# An antibody interface on an NAD-dependent DNA ligase

The site on this NAD-dependent DNA ligase posed a problem of mixed chemistry. Its helices presented aromatic and aliphatic side chains among charged ones, beside a short polar loop, so a binder had to cover nonpolar surface while satisfying the polar groups it buried. All structures and binding outcomes described here were computed, and none was tested by experiment.

Target sequence: MDIKELINRRRRQIVLHSYLYYQLNTNIISDHTYDAWCKELAELQQKHPEESGAVEYLCKEFKDFDGSTGFHLGDADHSSHDKAMRLLRYHEKRRGS

Starting antibody Fv, heavy and light variable domains: VH: QVQLVQSGAEVKKPGSSVKVSCKASGYTITDYQNHWVRQAPGQGLEWIGYIWLVLSSTEYNQKFKDKATITADESTNTAYMELSSLRSEDTAVYYCARLAPLSNYWGQGTLVTVSS VL: DIQMTQSPSTLSASVGDRVTITCSASSSVRRLHWYQQKPGKAPKLLIYTISNLASGVPARFSGSGSGTEFTLTISSLQPDDFATYYCHQSNSNPHTFGQGTKVEVK

Predicted complex (target, then binder):
Amino acid sequence: MDIKELINRRRRQIVLHSYLYYQLNTNIISDHTYDAWCKELAELQQKHPEESGAVEYLCKEFKDFDGSTGFHLGDADHSSHDKAMRLLRYHEKRRGS
Amino acid sequence: QVQLVQSGAEVKKPGSSVKVSCKASGYTITDYQNHWVRQAPGQGLEWIGYIWLVLSSTEYNQKFKDKATITADESTNTAYMELSSLRSEDTAVYYCARLAPLSNYWGQGTLVTVSS
Amino acid sequence: DIQMTQSPSTLSASVGDRVTITCSASSSVRRLHWYQQKPGKAPKLLIYTISNLASGVPARFSGSGSGTEFTLTISSLQPDDFATYYCHQSNSNPHTFGQGTKVEVK
């Protein structure tokens, strides 16, 4: 798997799930899983500084990301609300069926 | 500017019901949880439950499941809580609120007084 | 249900004092918040998710803790800080609050 693609995917996952918690007071994954994702991304970025620097998605916001809380990421992306609504409706449909 | 404005104080007799409104402005209530919290005189805060219209979801504290009914009207951007079979112990200030960490807003509270 | 117990129930303090309020949960929580409430007013969020200062809240307020034990600290009490303080868990339903800590003039 391309390391740039993995870092890009993880940034987007973390931003979306940070929005769910900090703006909507909900989650689709456990707090433990969310923490693991944050730690994994911080380690990937430290291990692969060139690939990390080449990922454009929220590059300023992730520059000093250390894997701690994502509270500042919960309002970093204008599209997070619409993405969250689609994800919540999809997840609720699977739980309800 | 996000704002939650509640209906005015109510004085009720035991056995009756009351419906408290919570009109939201600055956002569309459909996408966000609307919570209800009560505070009896001189007492602490008790969570009653919430409605979340985008998921057609309500959640209740078990203590209030036979007392409170939470609804909302998208067309007026207003949430409601109805209390049934009122008793003197239901005398309290009732708040509506958004309770997310980065989205925390409270109505001004509605005093419901139940006395014979 | 997760029970939240605050200590002390009442605290007498003077302007300039360091004030410490504790909150104990009956099981582990991560989504622990602190509110300030003045008479006749709705609660105001001070600290969210254990240690994060809410927007517009003075830097003299701080939160710490983990697991089941949490602390709200006011580093130098101001006249505006005489109020009742509540911890709140949103880790699981039902949400629960501590019974409150009233900080009053000594």

Numbering runs sequentially along each chain. Antibody residues are marked heavy or light, and unmarked residues belong to the target. Each candidate was built on, and compared with, the best design so far, called the baseline.

## Heavy CDR3 and the Tyr21–Asn25 segment

The first candidate carried heavy D31E/P101L. Heavy Asp31 had hydrogen-bonded to His81 and rested against it and Met85, while heavy Pro101 lay on Tyr21 and Tyr22. Predicted binding was weaker. The glutamate kept only the hydrogen bond, and although the leucine added a backbone bond to Tyr22, neighbouring heavy Ala100 left Leu24 and Asn25. The larger residue may have displaced the loop.

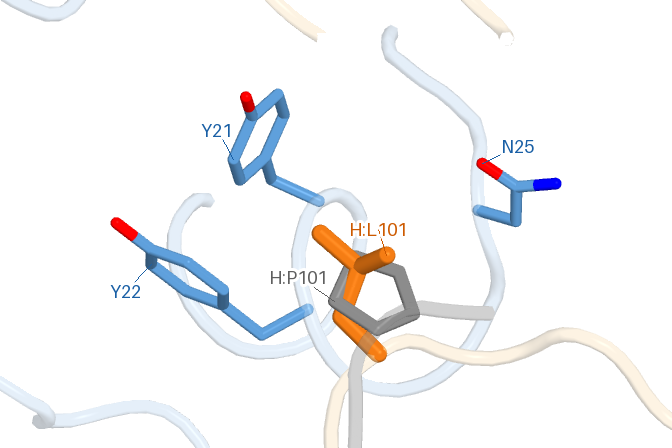
Heavy P101L beside Tyr21, Tyr22 and Asn25, with the old side chain gray, the new one orange and target residues blue. Only one of the repeated predictions is pictured each time, with dashes for its possible hydrogen bonds; the discussion ignores those that don't recur across predictions.

Heavy A100L/L102I altered an alanine touching Gln23, Leu24 and Asn25, and a leucine that met Tyr22 through both packing and a backbone hydrogen bond. Predicted affinity fell sharply. No reliable complex emerged, so crowding by the added bulk and branching remained a conjecture.

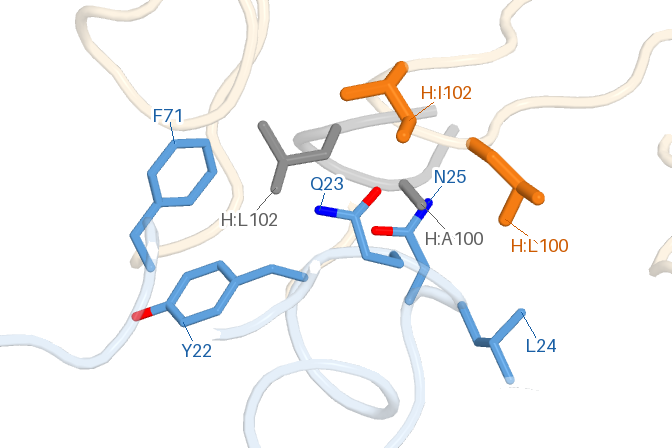
Heavy A100L/L102I with Tyr22, Gln23, Leu24, Asn25 and Phe71.

Heavy L99G/L102H replaced the same leucine on Tyr22 and another that only grazed Asn25. This candidate was a much poorer predicted binder, again without a dependable pose. The two leucines may have supported the loop's shape, but their roles could not be separated.

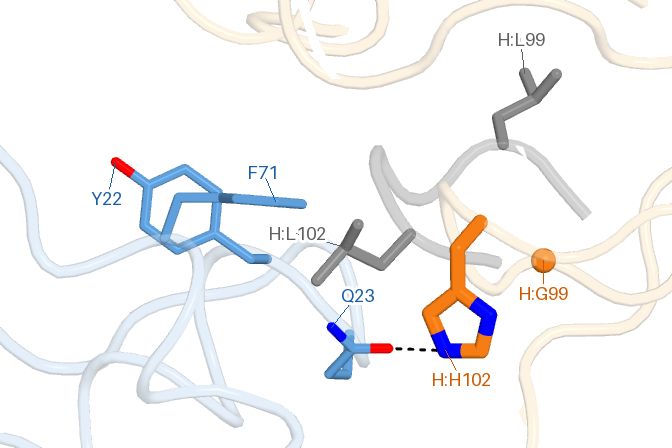
Heavy L99G/L102H near Tyr22, Gln23 and Phe71.

## Heavy CDR2 between the polar loop and the Glu92 helix

Heavy L55R was paired with light N52G. The leucine had lain against Leu88, Arg89 and Glu92, and the asparagine against Phe71. Predicted binding was stronger, and the candidate became the baseline. The arginine retained packing on Leu88 and Glu92, formed a salt bridge with Glu92, and hydrogen-bonded to Thr26 and the Asn27 backbone, while the glycine made almost no contact. Linking helix to loop plausibly outweighed the nearby positive charge of Arg95, although the glycine may also have contributed.

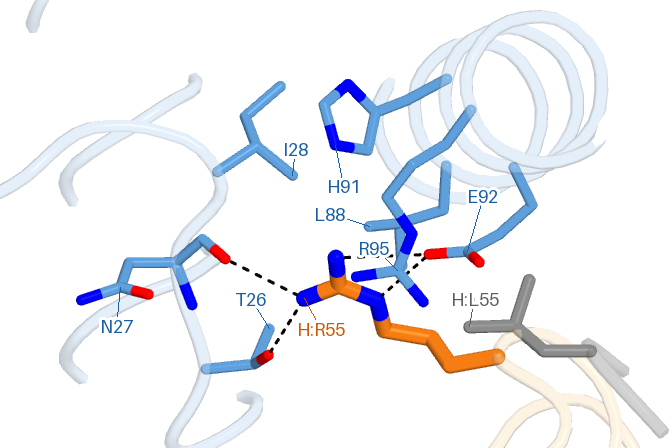
Heavy L55R among Thr26, Asn27, Leu88, Glu92 and Arg95.

Heavy R55N/A100S exchanged that bridging arginine and an alanine that now only brushed Gln23. The predicted effect was strongly negative. The serine bonded to the Gln23 backbone, but the asparagine merely touched Glu92, and heavy Asp31 lost its bond to His81. A short, neutral amide was probably unable to span the gap.

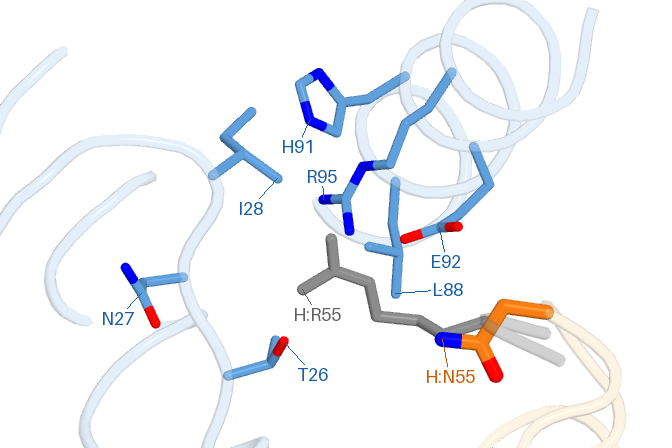
Heavy R55N with Thr26, Asn27, Leu88 and Glu92.

## Contacts around Tyr21 and Tyr22

Heavy Q33N was combined with light R31A. The glutamine had bonded to the Leu24 backbone; the arginine had bonded to the Tyr21 backbone and lain across Tyr21, Tyr22 and Asn25. Predicted affinity dropped steeply, and the complex could not be placed with confidence. Shortening both side chains may have removed anchors from both chains at once.

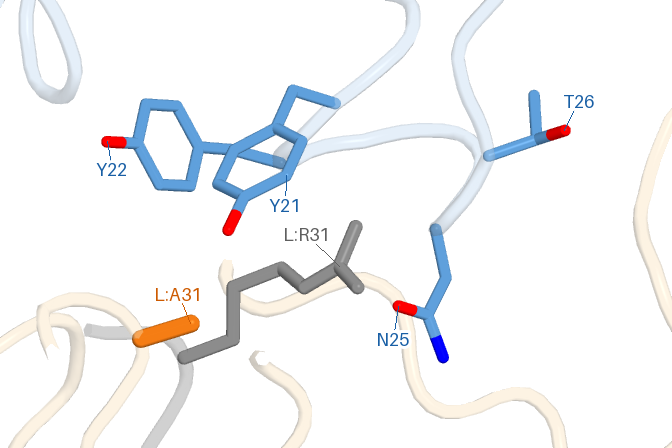
Light R31A beside Tyr21, Tyr22, Asn25 and Thr26.

Light R31G/T49Y changed the same arginine and a threonine that touched Tyr22 and Phe71. The pair was predicted to diminish binding. The tyrosine reached Tyr21 and Tyr22, but the glycine made no stable contact, and heavy Arg55 lost its bond to Thr26. The new ring apparently did not compensate for the missing arginine.

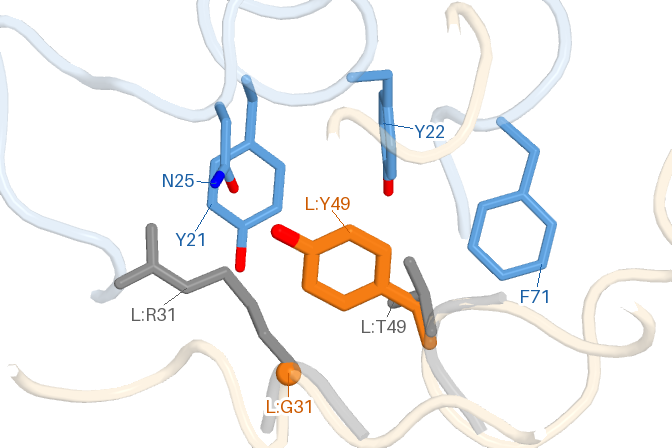
Light R31G/T49Y near Tyr21, Tyr22, Asn25 and Phe71, with the old binder superimposed on the new pose.

## The Met85–Arg89 face and the centre of the site

In the candidate with heavy V54I and light N91S, the original valine had contacted Leu88 and Arg89, and the asparagine had hydrogen-bonded to Tyr21. Predicted binding was essentially unchanged, and the baseline was retained. The isoleucine extended to Met85 and the serine lost touch with the target, while light Arg31 and light His95 gained bonds to Asn25. These gains and losses may have cancelled.

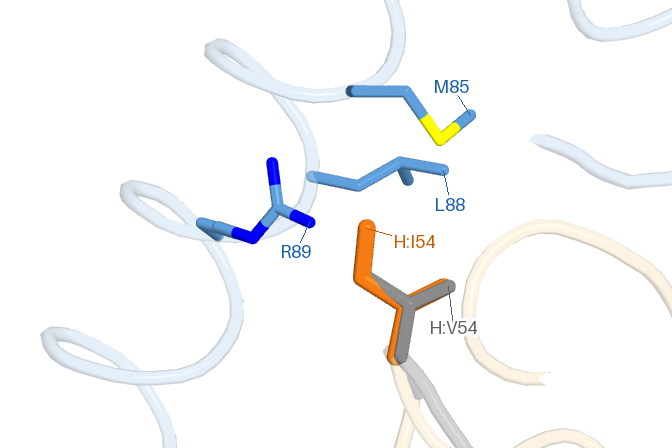
Heavy V54I against Met85, Leu88 and Arg89.

Heavy T30V/P101V replaced a threonine at the fringe of Arg89 and the proline, then resting on Tyr22 and Gln23. Predicted affinity fell. Heavy Val30 remained peripheral, whereas heavy Val101 bonded to the Tyr22 backbone and packed against Tyr22 and Phe71. Heavy Arg55 lost its Thr26 bond and Glu92 packing, suggesting that the local fit came with a shift of the whole binder.

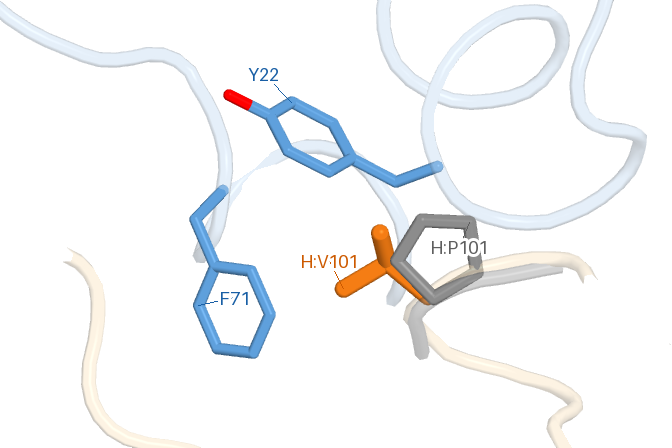
Heavy P101V with Tyr22 and Phe71, the old binder overlaid on the new pose.

Heavy W52F/A100S involved a tryptophan spanning Leu24, Thr26 and Leu88, and the alanine at the edge of Gln23. The predicted effect was positive, and both substitutions were carried forward. The phenylalanine touched only Thr26, but the serine packed on Gln23 and bonded to its backbone, and heavy Gln33 gained a bond to Asn25. A smaller ring may have let these polar groups settle closer. The serine's earlier appearance in a poor candidate also pointed to the accompanying loss of heavy Arg55 as the likelier cause there.

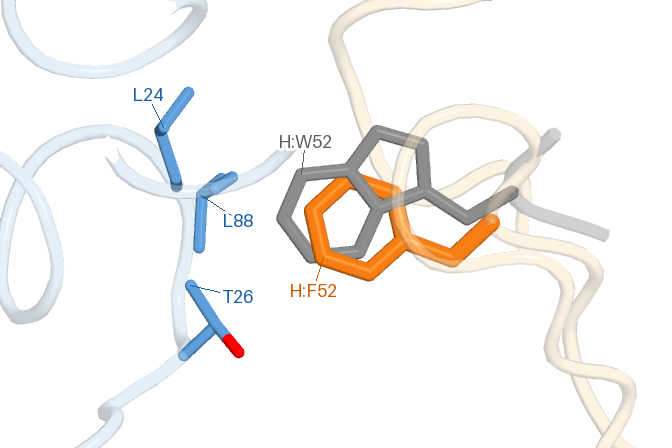
Heavy W52F beside Leu24, Thr26 and Leu88.

## Charged positions and their neighbours

Heavy R55L and light R31K replaced two arginines, the first joining Glu92 to the polar loop and the second, in this baseline, touching Tyr21 and pairing with the target's Asp31. The result was a poorer predicted binder. The lysine contacted Tyr21, Tyr22 and Asn25, but the leucine reached only Leu88. Neither salt bridge survived, which probably contributed to the decline.

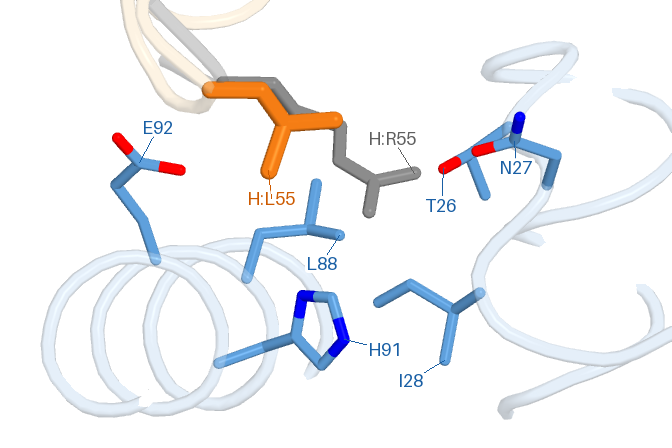
Heavy R55L with Thr26, Asn27, Leu88 and Glu92.

Heavy D31S/S100D altered the aspartate on His81 and Met85 and the serine bonded to the Gln23 backbone. Predicted binding weakened. Heavy Ser31 kept only Met85, and heavy Asp100 lay against Gln23 and Leu24 without the hydrogen bond. Both losses made chemical sense: serine is shorter than aspartate, and a carboxylate cannot donate a hydrogen bond as a hydroxyl does.

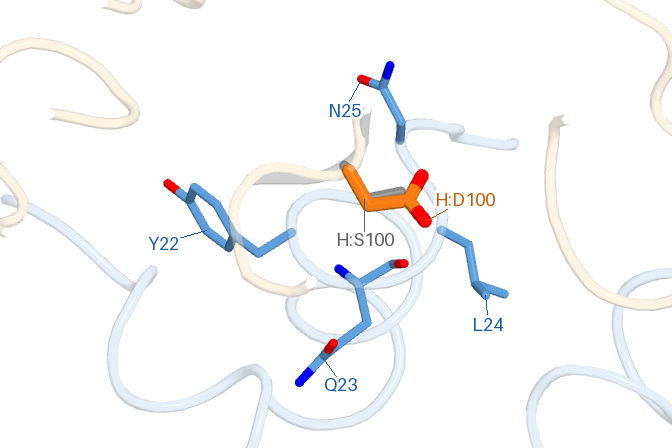
Heavy S100D near Tyr22, Gln23, Leu24 and Asn25.

Heavy D31E/P101G changed the same aspartate and the proline, which now touched Tyr22 and Asn25. Predicted affinity rose, giving a new baseline. The glutamate preserved the contacts with His81 and Met85. The glycine made little contact and heavy Leu102 lost its Tyr22 backbone bond, but light Arg30 gained packing on Tyr21, and light Arg31 bonded to the Tyr21 backbone and Asn25. Since the glutamate had fared badly alongside heavy Leu101, the glycine was the likelier contributor, perhaps by making room for the light chain.

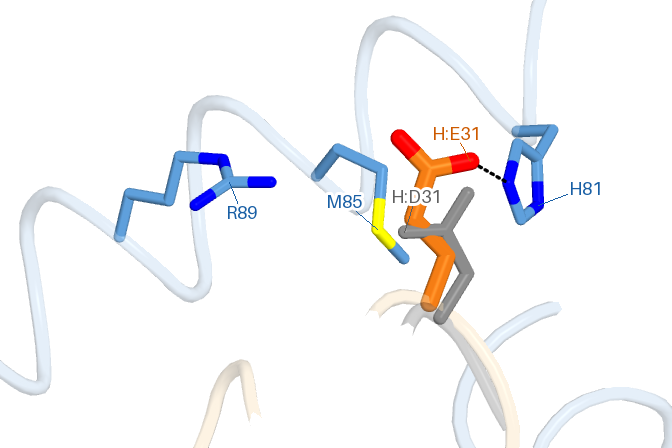
Heavy D31E beside His81, Met85 and Arg89.

## The heavy CDR2 tip and its surroundings

Heavy V54Y/R55W put aromatic rings in place of the valine on Leu88 and Arg89 and the arginine between Glu92 and the loop. These substitutions were predicted to diminish binding greatly. The tyrosine bonded to the Met85 backbone, and the tryptophan spread over Ile28, Leu88, His91, Glu92 and Arg95. However, the salt bridge and loop bonds disappeared, and light Tyr48 left Tyr22. Broad packing seemed a poor substitute for those specific interactions.

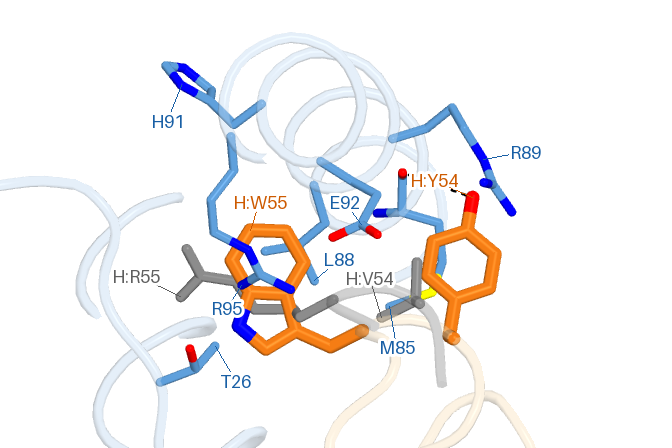
Heavy V54Y/R55W with Met85, Leu88, Arg89, His91, Glu92 and Arg95.

Heavy R55I/G101S replaced the bridging arginine and the glycine that skimmed Tyr22 and Gln23. Predicted binding was far weaker. The serine added hydrogen bonds to Tyr22 and Asn25, but the isoleucine offered only packing on Leu88 and Glu92, and heavy Val54 left Leu88. Loss of the arginine's polar network probably mattered, though a side chain at heavy 101 may have added to the cost.

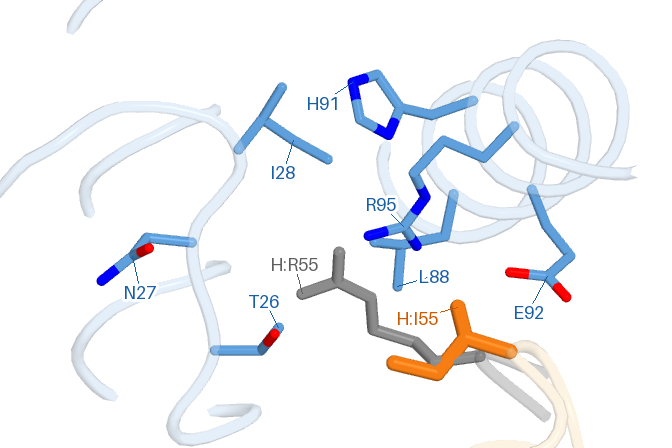
Heavy R55I among Thr26, Asn27, Leu88 and Glu92.

Heavy R55K/S100A kept a positive charge at the position facing Glu92 and removed the hydroxyl bonded to the Gln23 backbone. The predicted effect was negative. The lysine retained Thr26 and Leu88 but engaged neither Glu92 nor Asn27, and the alanine only touched Leu24. A single amino group apparently could not serve as many partners as the broad guanidinium group.

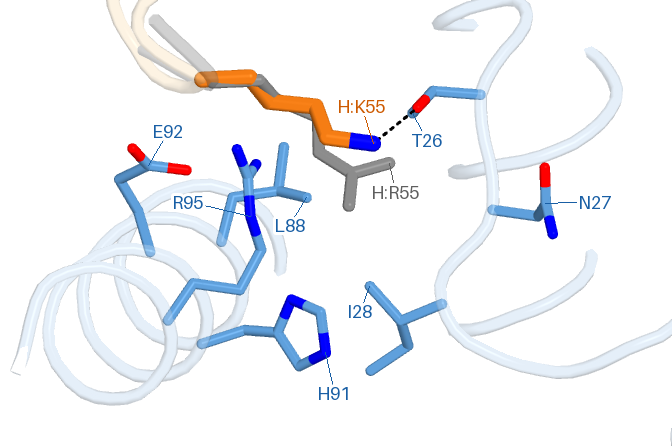
Heavy R55K with Thr26, Asn27, Leu88 and Glu92.

Heavy Y32G/V54I changed a tyrosine that lay on Leu24 and His81 and hydrogen-bonded to the latter, together with the valine on Leu88 and Arg89. Predicted affinity declined. The isoleucine again reached Met85, but the glycine made no lasting contact, and heavy Gln33 and light Arg31 lost bonds to Asn25. Because the isoleucine had been tolerated earlier, the missing ring was the more probable cause.

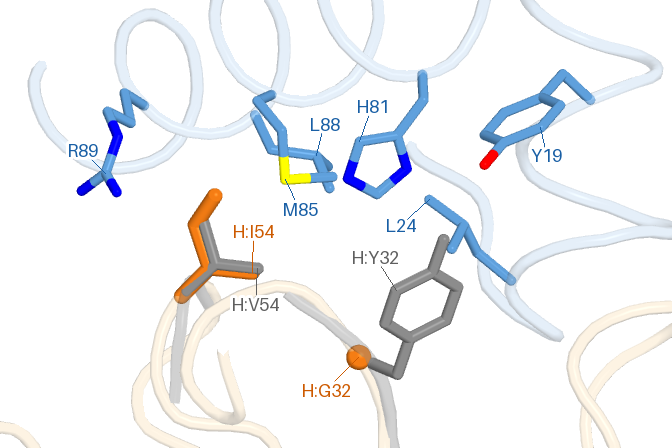
Heavy Y32G/V54I near Leu24, His81, Met85, Leu88 and Arg89.

Heavy R55L with light G52N restored two starting residues, replacing the arginine bound to Thr26, Asn27 and Glu92 and a glycine at the edge of Phe71. This candidate was a poorer predicted binder. The asparagine regained Phe71, and the leucine touched Leu88 and formed a backbone bond to Arg95, but the link from helix to loop was gone. The result supported the original pair of substitutions without separating their effects.

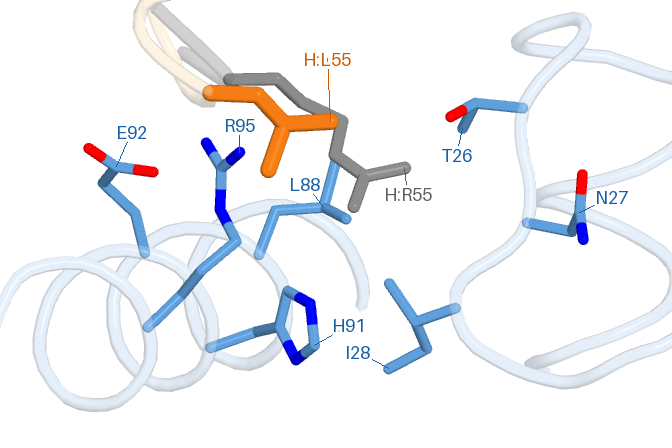
Heavy R55L beside Thr26, Asn27, Leu88 and Glu92.

## What the target asked of a binder

The best design combined heavy D31E/W52F/L55R/A100S/P101G with light N52G. Its interface was modelled with confidence, and its predicted binding was far stronger than that of the starting antibody.

Its sequence was: VH: QVQLVQSGAEVKKPGSSVKVSCKASGYTITEYQNHWVRQAPGQGLEWIGYIFLVRSSTEYNQKFKDKATITADESTNTAYMELSSLRSEDTAVYYCARLSGLSNYWGQGTLVTVSS VL: DIQMTQSPSTLSASVGDRVTITCSASSSVRRLHWYQQKPGKAPKLLIYTISGLASGVPARFSGSGSGTEFTLTISSLQPDDFATYYCHQSNSNPHTFGQGTKVEVK

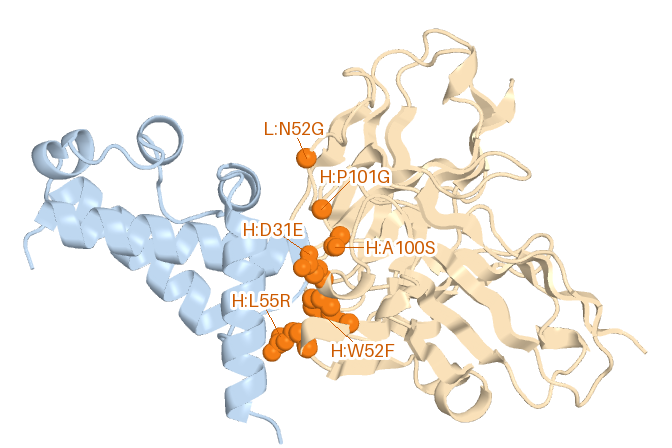
The whole final complex, with the target pale blue, the binder pale orange and side chains that differ from the start shown as orange spheres.

The predictions most consistently favored arginine at heavy 55, joining Glu92 to Thr26 and Asn27. Every candidate that replaced it fared worse, although each carried a second substitution. Nearby, they favored phenylalanine at heavy 52 and a modest aliphatic residue at heavy 54, with an acidic side chain at heavy 31 and tyrosine at heavy 32 against His81.

Around Tyr21–Asn25, the predictions favored hydrogen-bond donors: glutamine at heavy 33, serine at heavy 100 and arginine at light 31. Glycine at heavy 101 kept that region uncrowded, while heavy Leu102, light Tyr48 and light Thr49 covered Phe71 and, for the latter two, Tyr22. The predictions argued against bulk at heavy 100 and 101, a carboxylate at heavy 100, and removal of the side chains at heavy 32 or light 31. Extra packing did not help when it came at the expense of the polar contacts to the loop.